Biochemist: The target is a Sel1 domain protein repeat-containing protein from Sediminispirochaeta: MLPREGFLKIGKTGNRPLSSSDRAALIRKGNEQYNSGNVELAKRIFITTGYSDGLIRVGDRCIENGDPLEALRLYWLASAPGKVDALLEQTASVIRRWLSEGE

The starting minibinder is: SFAERLRSLRRRLEEVAGDEAFRFMAEVMLDMVDLAEEMLADEDMDEEYKERSVERFIEALEEAVEAMERRRERRRR

Here is the predicted structure of the unmutated complex.
Amino acid sequence: MLPREGFLKIGKTGNRPLSSSDRAALIRKGNEQYNSGNVELAKRIFITTGYSDGLIRVGDRCIENGDPLEALRLYWLASAPGKVDALLEQTASVIRRWLSEGE
Amino acid sequence: SFAERLRSLRRRLEEVAGDEAFRFMAEVMLDMVDLAEEMLADEDMDEEYKERSVERFIEALEEAVEAMERRRERRRR
């Protein structure tokens, strides 16, 4: 299930895009929340605003926490094809190794 | 179409997931199918980037599913 609701989801609350100043303010808040350890709220803000650097940052943290699928999603949302490709290849490599070790 | 390929992958993975030896990996791959479906449904992403990404996911999944199906068939003999 994709995230269903958040006060920061643009598409769910209507068709009003954020102004550039509103987007910048949200990004600043997202960075503050991330630095405070509120990573889940920061992630939602970065998804809503499309803030690529923030999305990559949270994705990197997902890797460290053992959640490569969420990292893959966040890297894709960040339009970071190099990171998406690298992680997809790494995942495929794990699957191939599993199949060979399982005989 | 991508949608047809994803539906086929889901059905094949659900069948493989019924085999305990492959259930864990098949469920991980089903999560990847879910992600590819999310990518395909995204209306804001650049269309060329979206299509390239979804195709790469589908190709990786199809290769892995074929390998799992072939291995499962050999184990059943």

Structural biologist: Every structure and binding outcome here is a prediction, and none has been measured.

Biochemist: The binder's Ala60, in helix 3, has no steady contact with the target. What is the predicted verdict on isoleucine in place of Ala60?

Structural biologist: Favourable; predicted binding goes up. Ile60 reaches the target's Leu88 and Ala92, probably covering a hydrophobic patch that alanine leaves open. This design becomes the reference, the best so far, on which further mutations are made.

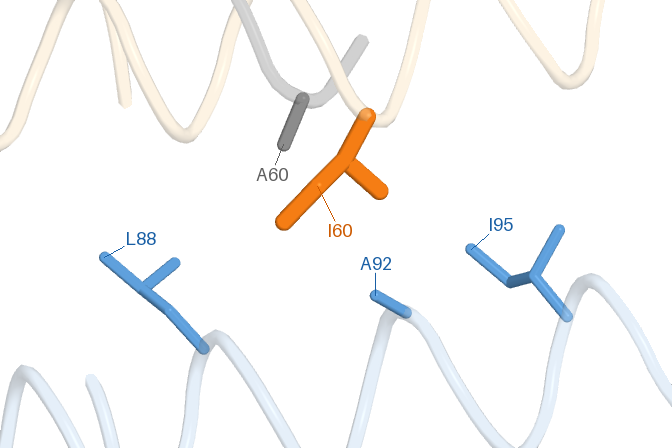
Isoleucine in place of Ala60 near Leu88, Ala92 and Ile95, with the old side chain gray, the new one orange and target residues blue. Throughout, dashed lines are the polar contacts of just the one model drawn; the discussion ignores those that don't recur across predictions.

Biochemist: Ala64 grazes the target's Ile95 and Leu99, while Arg71 hydrogen-bonds to its backbone at Leu99 and Gly102. Do valine in place of Ala64 and lysine in place of Arg71 hurt binding?

Structural biologist: No, the pair is predicted to be essentially neutral. Val64 meets Ile95 and Lys71 keeps the bond to Leu99, but the bond to Gly102 goes. The reference stays.

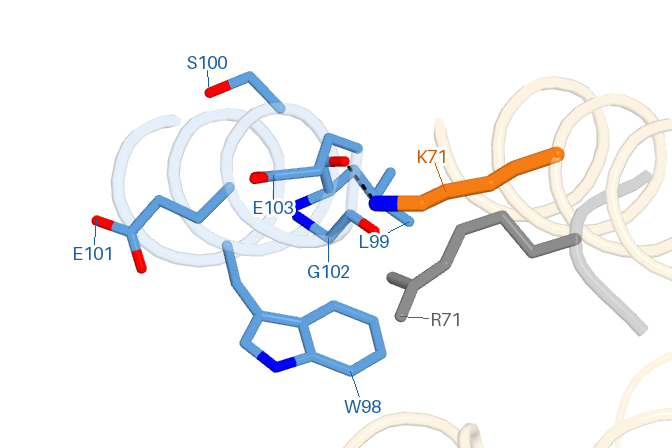
Lysine in place of Arg71, beside target residues Trp98 to Glu103.

Biochemist: Arg52 forms a salt bridge with the target's Asp85, and Arg74 brushes its Glu103. Are aspartate in place of Arg52 and alanine in place of Arg74 a predicted improvement?

Structural biologist: No, roughly equal. Neither new residue holds a contact, so that salt bridge seems dispensable here, perhaps offset by new hydrogen bonds from the binder's Tyr49 and Ser53 to the target's Trp76.

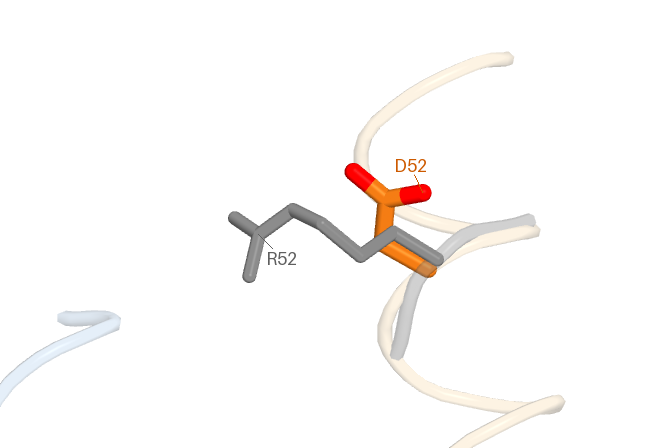
Aspartate in place of Arg52, with the old binder laid onto the new pose and no target residue near enough to draw.

Biochemist: Leu35, in helix 2, rests against the target's Leu72 and Arg73. How does glutamine in place of Leu35 affect the bound state?

Structural biologist: The modelled bound state is strongly destabilised. Gln35 keeps Arg73 but loses Leu72. A polar amide is probably a poor substitute for leucine against that greasy side chain.

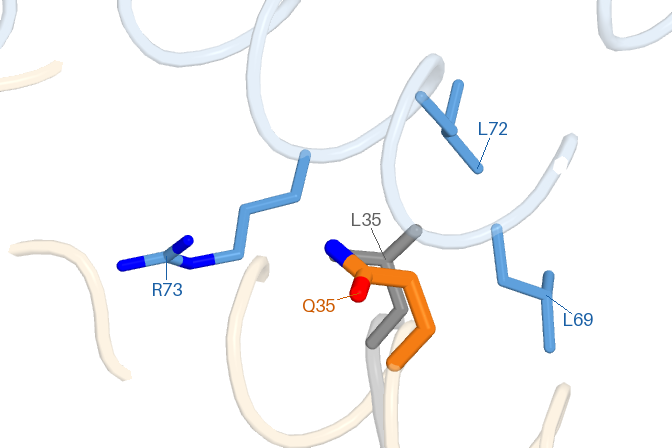
Glutamine in place of Leu35, with the target's Leu69, Leu72 and Arg73.

Biochemist: Arg56 pairs with the target's Glu89, though it also lies near the like-charged Arg96. Is valine in place of Arg56 an upgrade?

Structural biologist: No, a large predicted downgrade. Val56 has no steady partner, the binder's Arg52 loses Asp85, and Ile60 leaves Leu88. The long, charged arginine may help hold helix 3 in position.

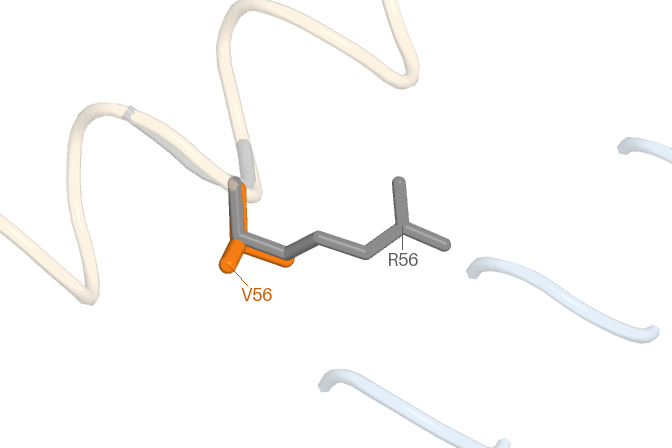
Valine in place of Arg56, with the old binder laid onto the new pose and no target residue near enough to draw.

Biochemist: Met45, in the loop between helices 2 and 3, touches the target's Trp76 and Ser79. What is your verdict on asparagine in place of Met45?

Structural biologist: Neutral; predicted binding is flat. Asn45 keeps both neighbours and hydrogen-bonds to Ser79 and the Trp76 backbone. Those bonds may only repay the cost of taking the amide out of water.

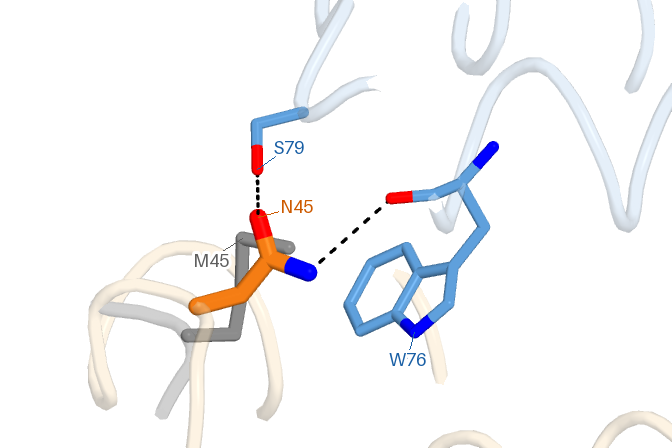
Asparagine in place of Met45, with the target's Trp76 and Ser79.

Biochemist: Glu15, in helix 1, has no steady target contact, and Ile60 sits on the target's Leu88 and Ala92. Do serine in place of Glu15 and alanine in place of Ile60 hurt?

Structural biologist: Yes, predicted binding suffers. Neither new residue engages the target. Since this undoes the earlier gain at position 60, the missing isoleucine is the likely cause.

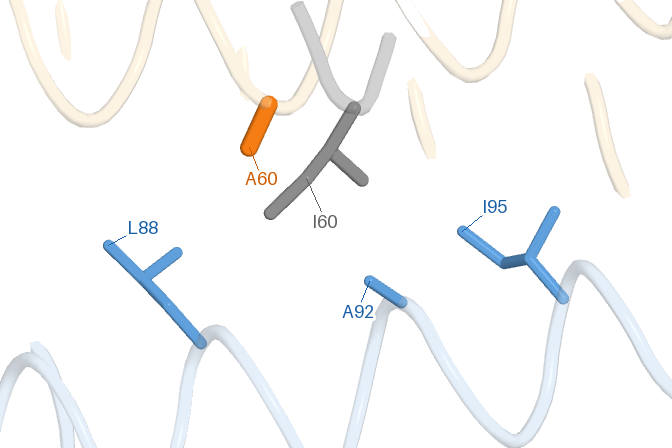
Alanine in place of Ile60, with the target's Leu88, Ala92 and Ile95.

Biochemist: Met45 lies against the target's Trp76 and Ser79, and Phe57 against its Leu72 and Leu88. Do alanine in place of Met45 and leucine in place of Phe57 improve on the reference?

Structural biologist: No, they are predicted to be roughly equal to it. Ala45 keeps only Trp76, and Leu57 only Leu88. Smaller hydrophobic side chains seem adequate at both positions.

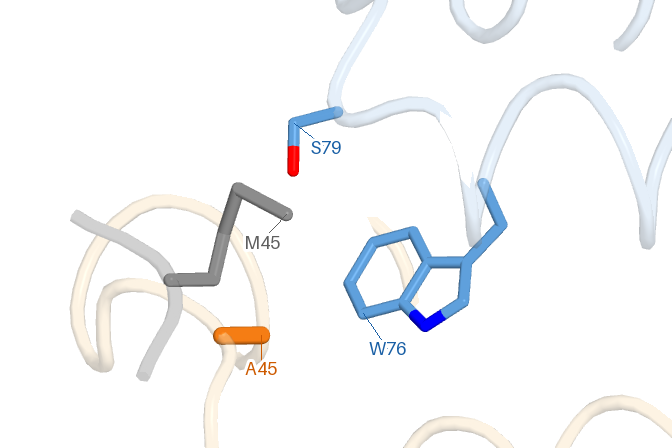
Alanine in place of Met45, with the target's Trp76 and Ser79.

Biochemist: Take Met45 again, with Ala64, which only skims the target's Ile95 and Leu99. What do glycine in place of Met45 and glutamine in place of Ala64 do to the bound state?

Structural biologist: It is destabilised in the prediction. Gln64 reaches Ile95, but Gly45 loses the Trp76 contact that asparagine and alanine both keep. A looser loop or an amide on a hydrophobic surface could be responsible; this design cannot separate them.

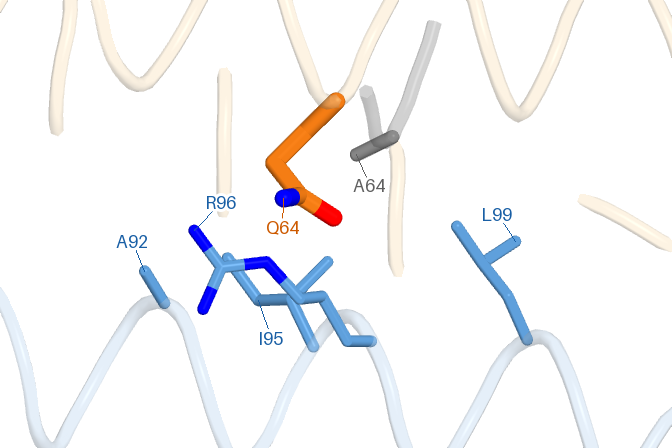
Glutamine in place of Ala64, with the target's Ala92, Ile95, Arg96 and Leu99.

Biochemist: Phe57 spans the target's Leu72 and Leu88, and Arg71 bonds to its backbone at Leu99 and Gly102. Are methionine in place of Phe57 and glutamine in place of Arg71 an upgrade?

Structural biologist: No, more of a predicted sidegrade. Met57 covers both leucines, and Gln71 still bonds to Leu99. Neither the ring nor the charge appears essential, but the reference keeps both.

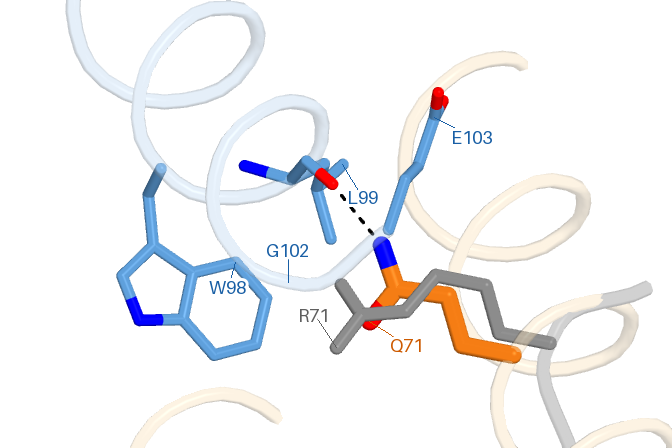
Glutamine in place of Arg71, with the target's Trp98, Leu99, Gly102 and Glu103.

Biochemist: Asp42, in the loop, touches and hydrogen-bonds to the target's Trp76. What verdict would you give asparagine in place of Asp42, together with glutamine in place of the backbone-binding Arg71?

Structural biologist: Favourable; computed binding rises, and both mutations enter the reference. Asn42 stays against Trp76 without the hydrogen bond, while Gln71 bonds to Leu99 and touches Glu103. Removing a charge beside the tryptophan may help, especially as Gln71 brings no gain in the previous design, but neither mutation is tested alone.

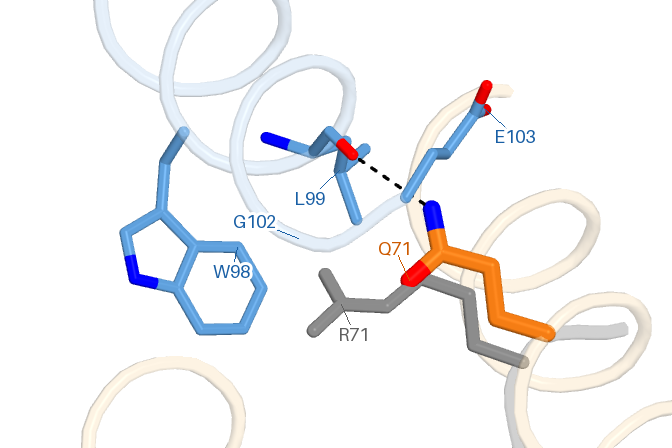
Glutamine in place of Arg71, near the target's Trp98, Leu99, Gly102 and Glu103.

Biochemist: Met39 leans on the target's Trp76, and Arg52 pairs with its Asp85. Before I order leucine in place of Met39 and glutamate in place of Arg52, do they hurt binding?

Structural biologist: Yes, predicted binding suffers badly. Glu52 loses the salt bridge, and although Leu39 still touches Trp76, the binder's Asn42 and Lys50 no longer do. Aspartate at 52 is tolerated in an earlier design, so I suspect branched leucine disturbs the fit around the tryptophan, though repulsion between Glu52 and Asp85 could contribute.

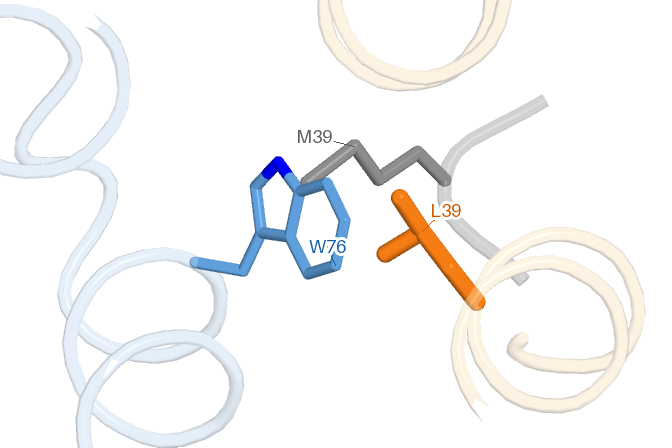
Leucine in place of Met39, with the target's Trp76.

Biochemist: Tyr49 touches the target's Trp76 and Ser79 and hydrogen-bonds to the Trp76 backbone; Ala64 just reaches its Ile95 and Leu99. Are phenylalanine in place of Tyr49 and asparagine in place of Ala64 an improvement?

Structural biologist: No, predicted binding is roughly equal. Phe49 gives up the hydrogen bond but keeps both neighbours and adds Pro81, while Asn64 meets Ile95. The ring at 49 may matter more than its hydroxyl.

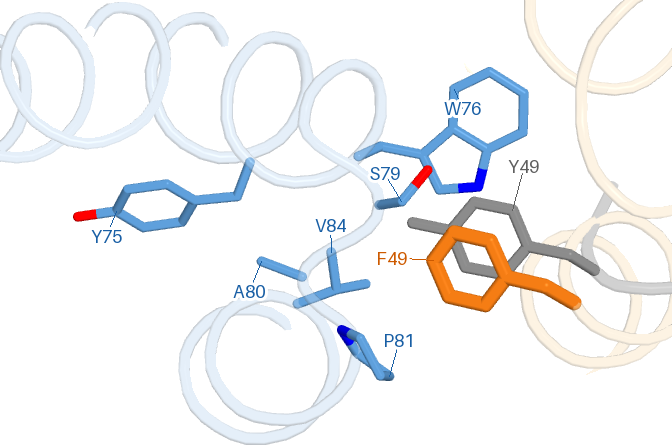
Phenylalanine in place of Tyr49, with target residues including Trp76, Ser79 and Pro81.

Biochemist: Asn42 adjoins the target's Trp76, and Ile60 covers its Leu88 and Ala92. How do glutamine in place of Asn42 and tyrosine in place of Ile60 affect the bound state?

Structural biologist: The predicted bound state is greatly destabilised. Gln42 keeps Trp76, but Tyr60 loses Leu88, and the binder's Arg56 switches from Glu89 to Asp85. Tyrosine may be too bulky here, although the glutamine cannot be cleared.

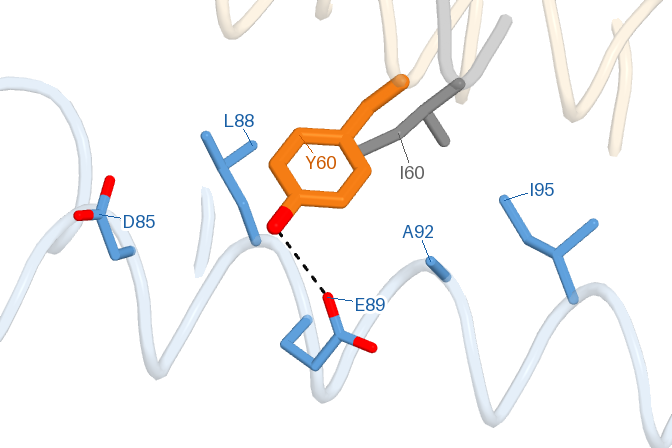
Tyrosine in place of Ile60, with the target's Asp85, Leu88, Glu89, Ala92 and Ile95.

Biochemist: Ala21, in a loop, makes glancing contact with the target's Trp98, and Glu63 forms a salt bridge with its Arg96. Are threonine in place of Ala21 and threonine in place of Glu63 an upgrade?

Structural biologist: No, a sidegrade in the prediction. Thr21 is just as marginal, and Thr63 loses the salt bridge. That pairing may be worth little, or a new one between the binder's Arg56 and the target's Asp85 may compensate.

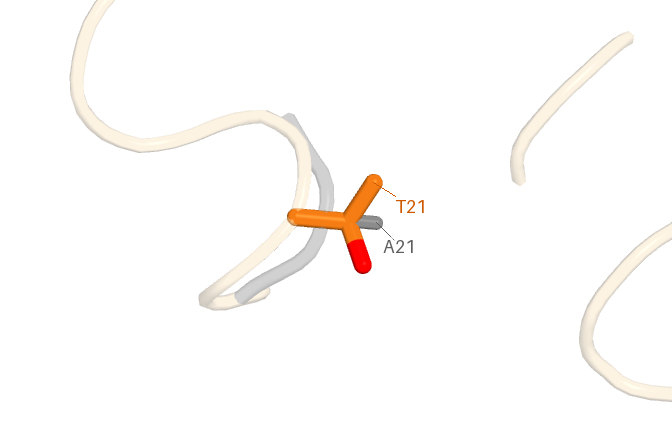
Threonine in place of Ala21, with no target residue near enough to draw.

Biochemist: Lys50 lies along the target's Trp76. What is the verdict on arginine in place of Lys50?

Structural biologist: Neutral; modelled binding is flat, and the reference stands. Arg50 makes the same contact, so either long, positive side chain seems to suit the aromatic ring.

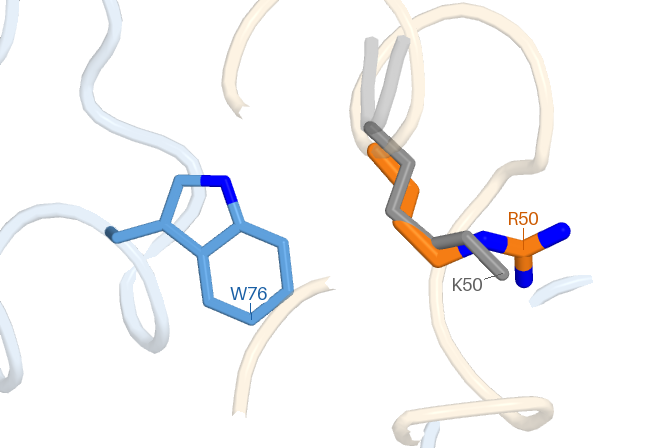
Arginine in place of Lys50, with the target's Trp76.

Biochemist: Ser53 touches and hydrogen-bonds to the target's Trp76, and Phe57 contacts its Leu72 and Leu88. Do threonine in place of Ser53 and methionine in place of Phe57 hurt binding?

Structural biologist: No, they are actually predicted to help, and both are kept. Thr53 preserves the hydrogen bond, Met57 touches only Leu88, and the binder's Met29 gains Ile95. Threonine's extra methyl may snug up the fit, since Met57 gives no gain in its earlier pairing, but the credit cannot be firmly divided.

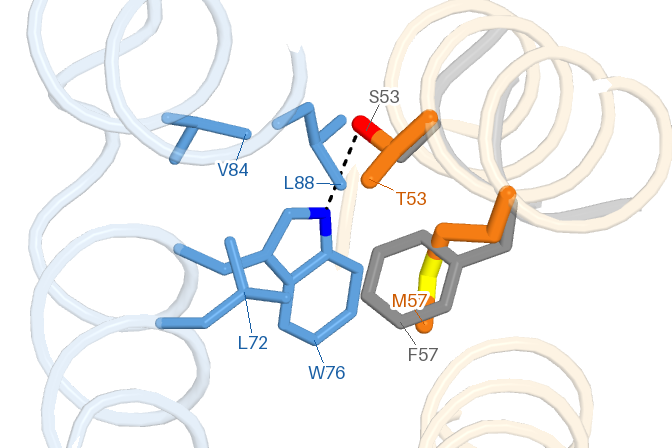
Threonine in place of Ser53 and methionine in place of Phe57, with the target's Leu72, Trp76, Val84 and Leu88.

Biochemist: Which design is best overall?

Structural biologist: That one, which is predicted to bind far better than the start, with a confidently modelled interface. It carries Asn42, Thr53, Met57, Ile60 and Gln71, and its sequence is: SFAERLRSLRRRLEEVAGDEAFRFMAEVMLDMVDLAEEMLANEDMDEEYKERTVERMIEILEEAVEAMERQRERRRR

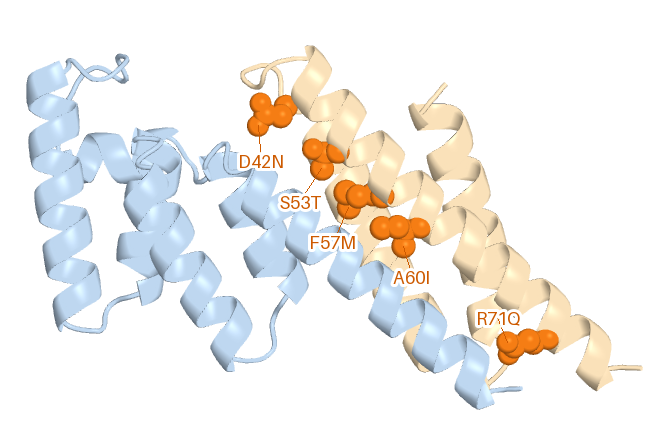
The whole final complex, with the target pale blue, the binder pale orange and side chains that differ from the start as orange spheres.

Biochemist: So what does this target want from a binder?

Structural biologist: The predictions favour hydrophobic cover from helices 2 and 3. The binder's Leu35 belongs against the target's Leu72, and a medium aliphatic residue, Ile60, against Leu88 and Ala92. Position 57 accepts phenylalanine, leucine or methionine, while the binder's Met25, Met29, Met32 and Met68 extend the cover over the target's Trp98, Ile95, Thr91 and Leu99.

They also favour a close fit around the target's Trp76, supplied by Met39, a neutral Asn42, a side chain at 45, an aromatic ring at 49, lysine or arginine at 50, and the hydroxyl of Thr53. Arg56, facing the target's Glu89, is worth keeping, whereas the salt bridges from binder positions 52 and 63 look more negotiable, and position 71 needs no charge to bond to the target's backbone.

The clearest things to avoid are glutamine at 35, valine at 56 and alanine at 60. Tyrosine at 60, leucine at 39 and glycine at 45 are also suspect, though each is predicted to weaken binding only in company with another mutation.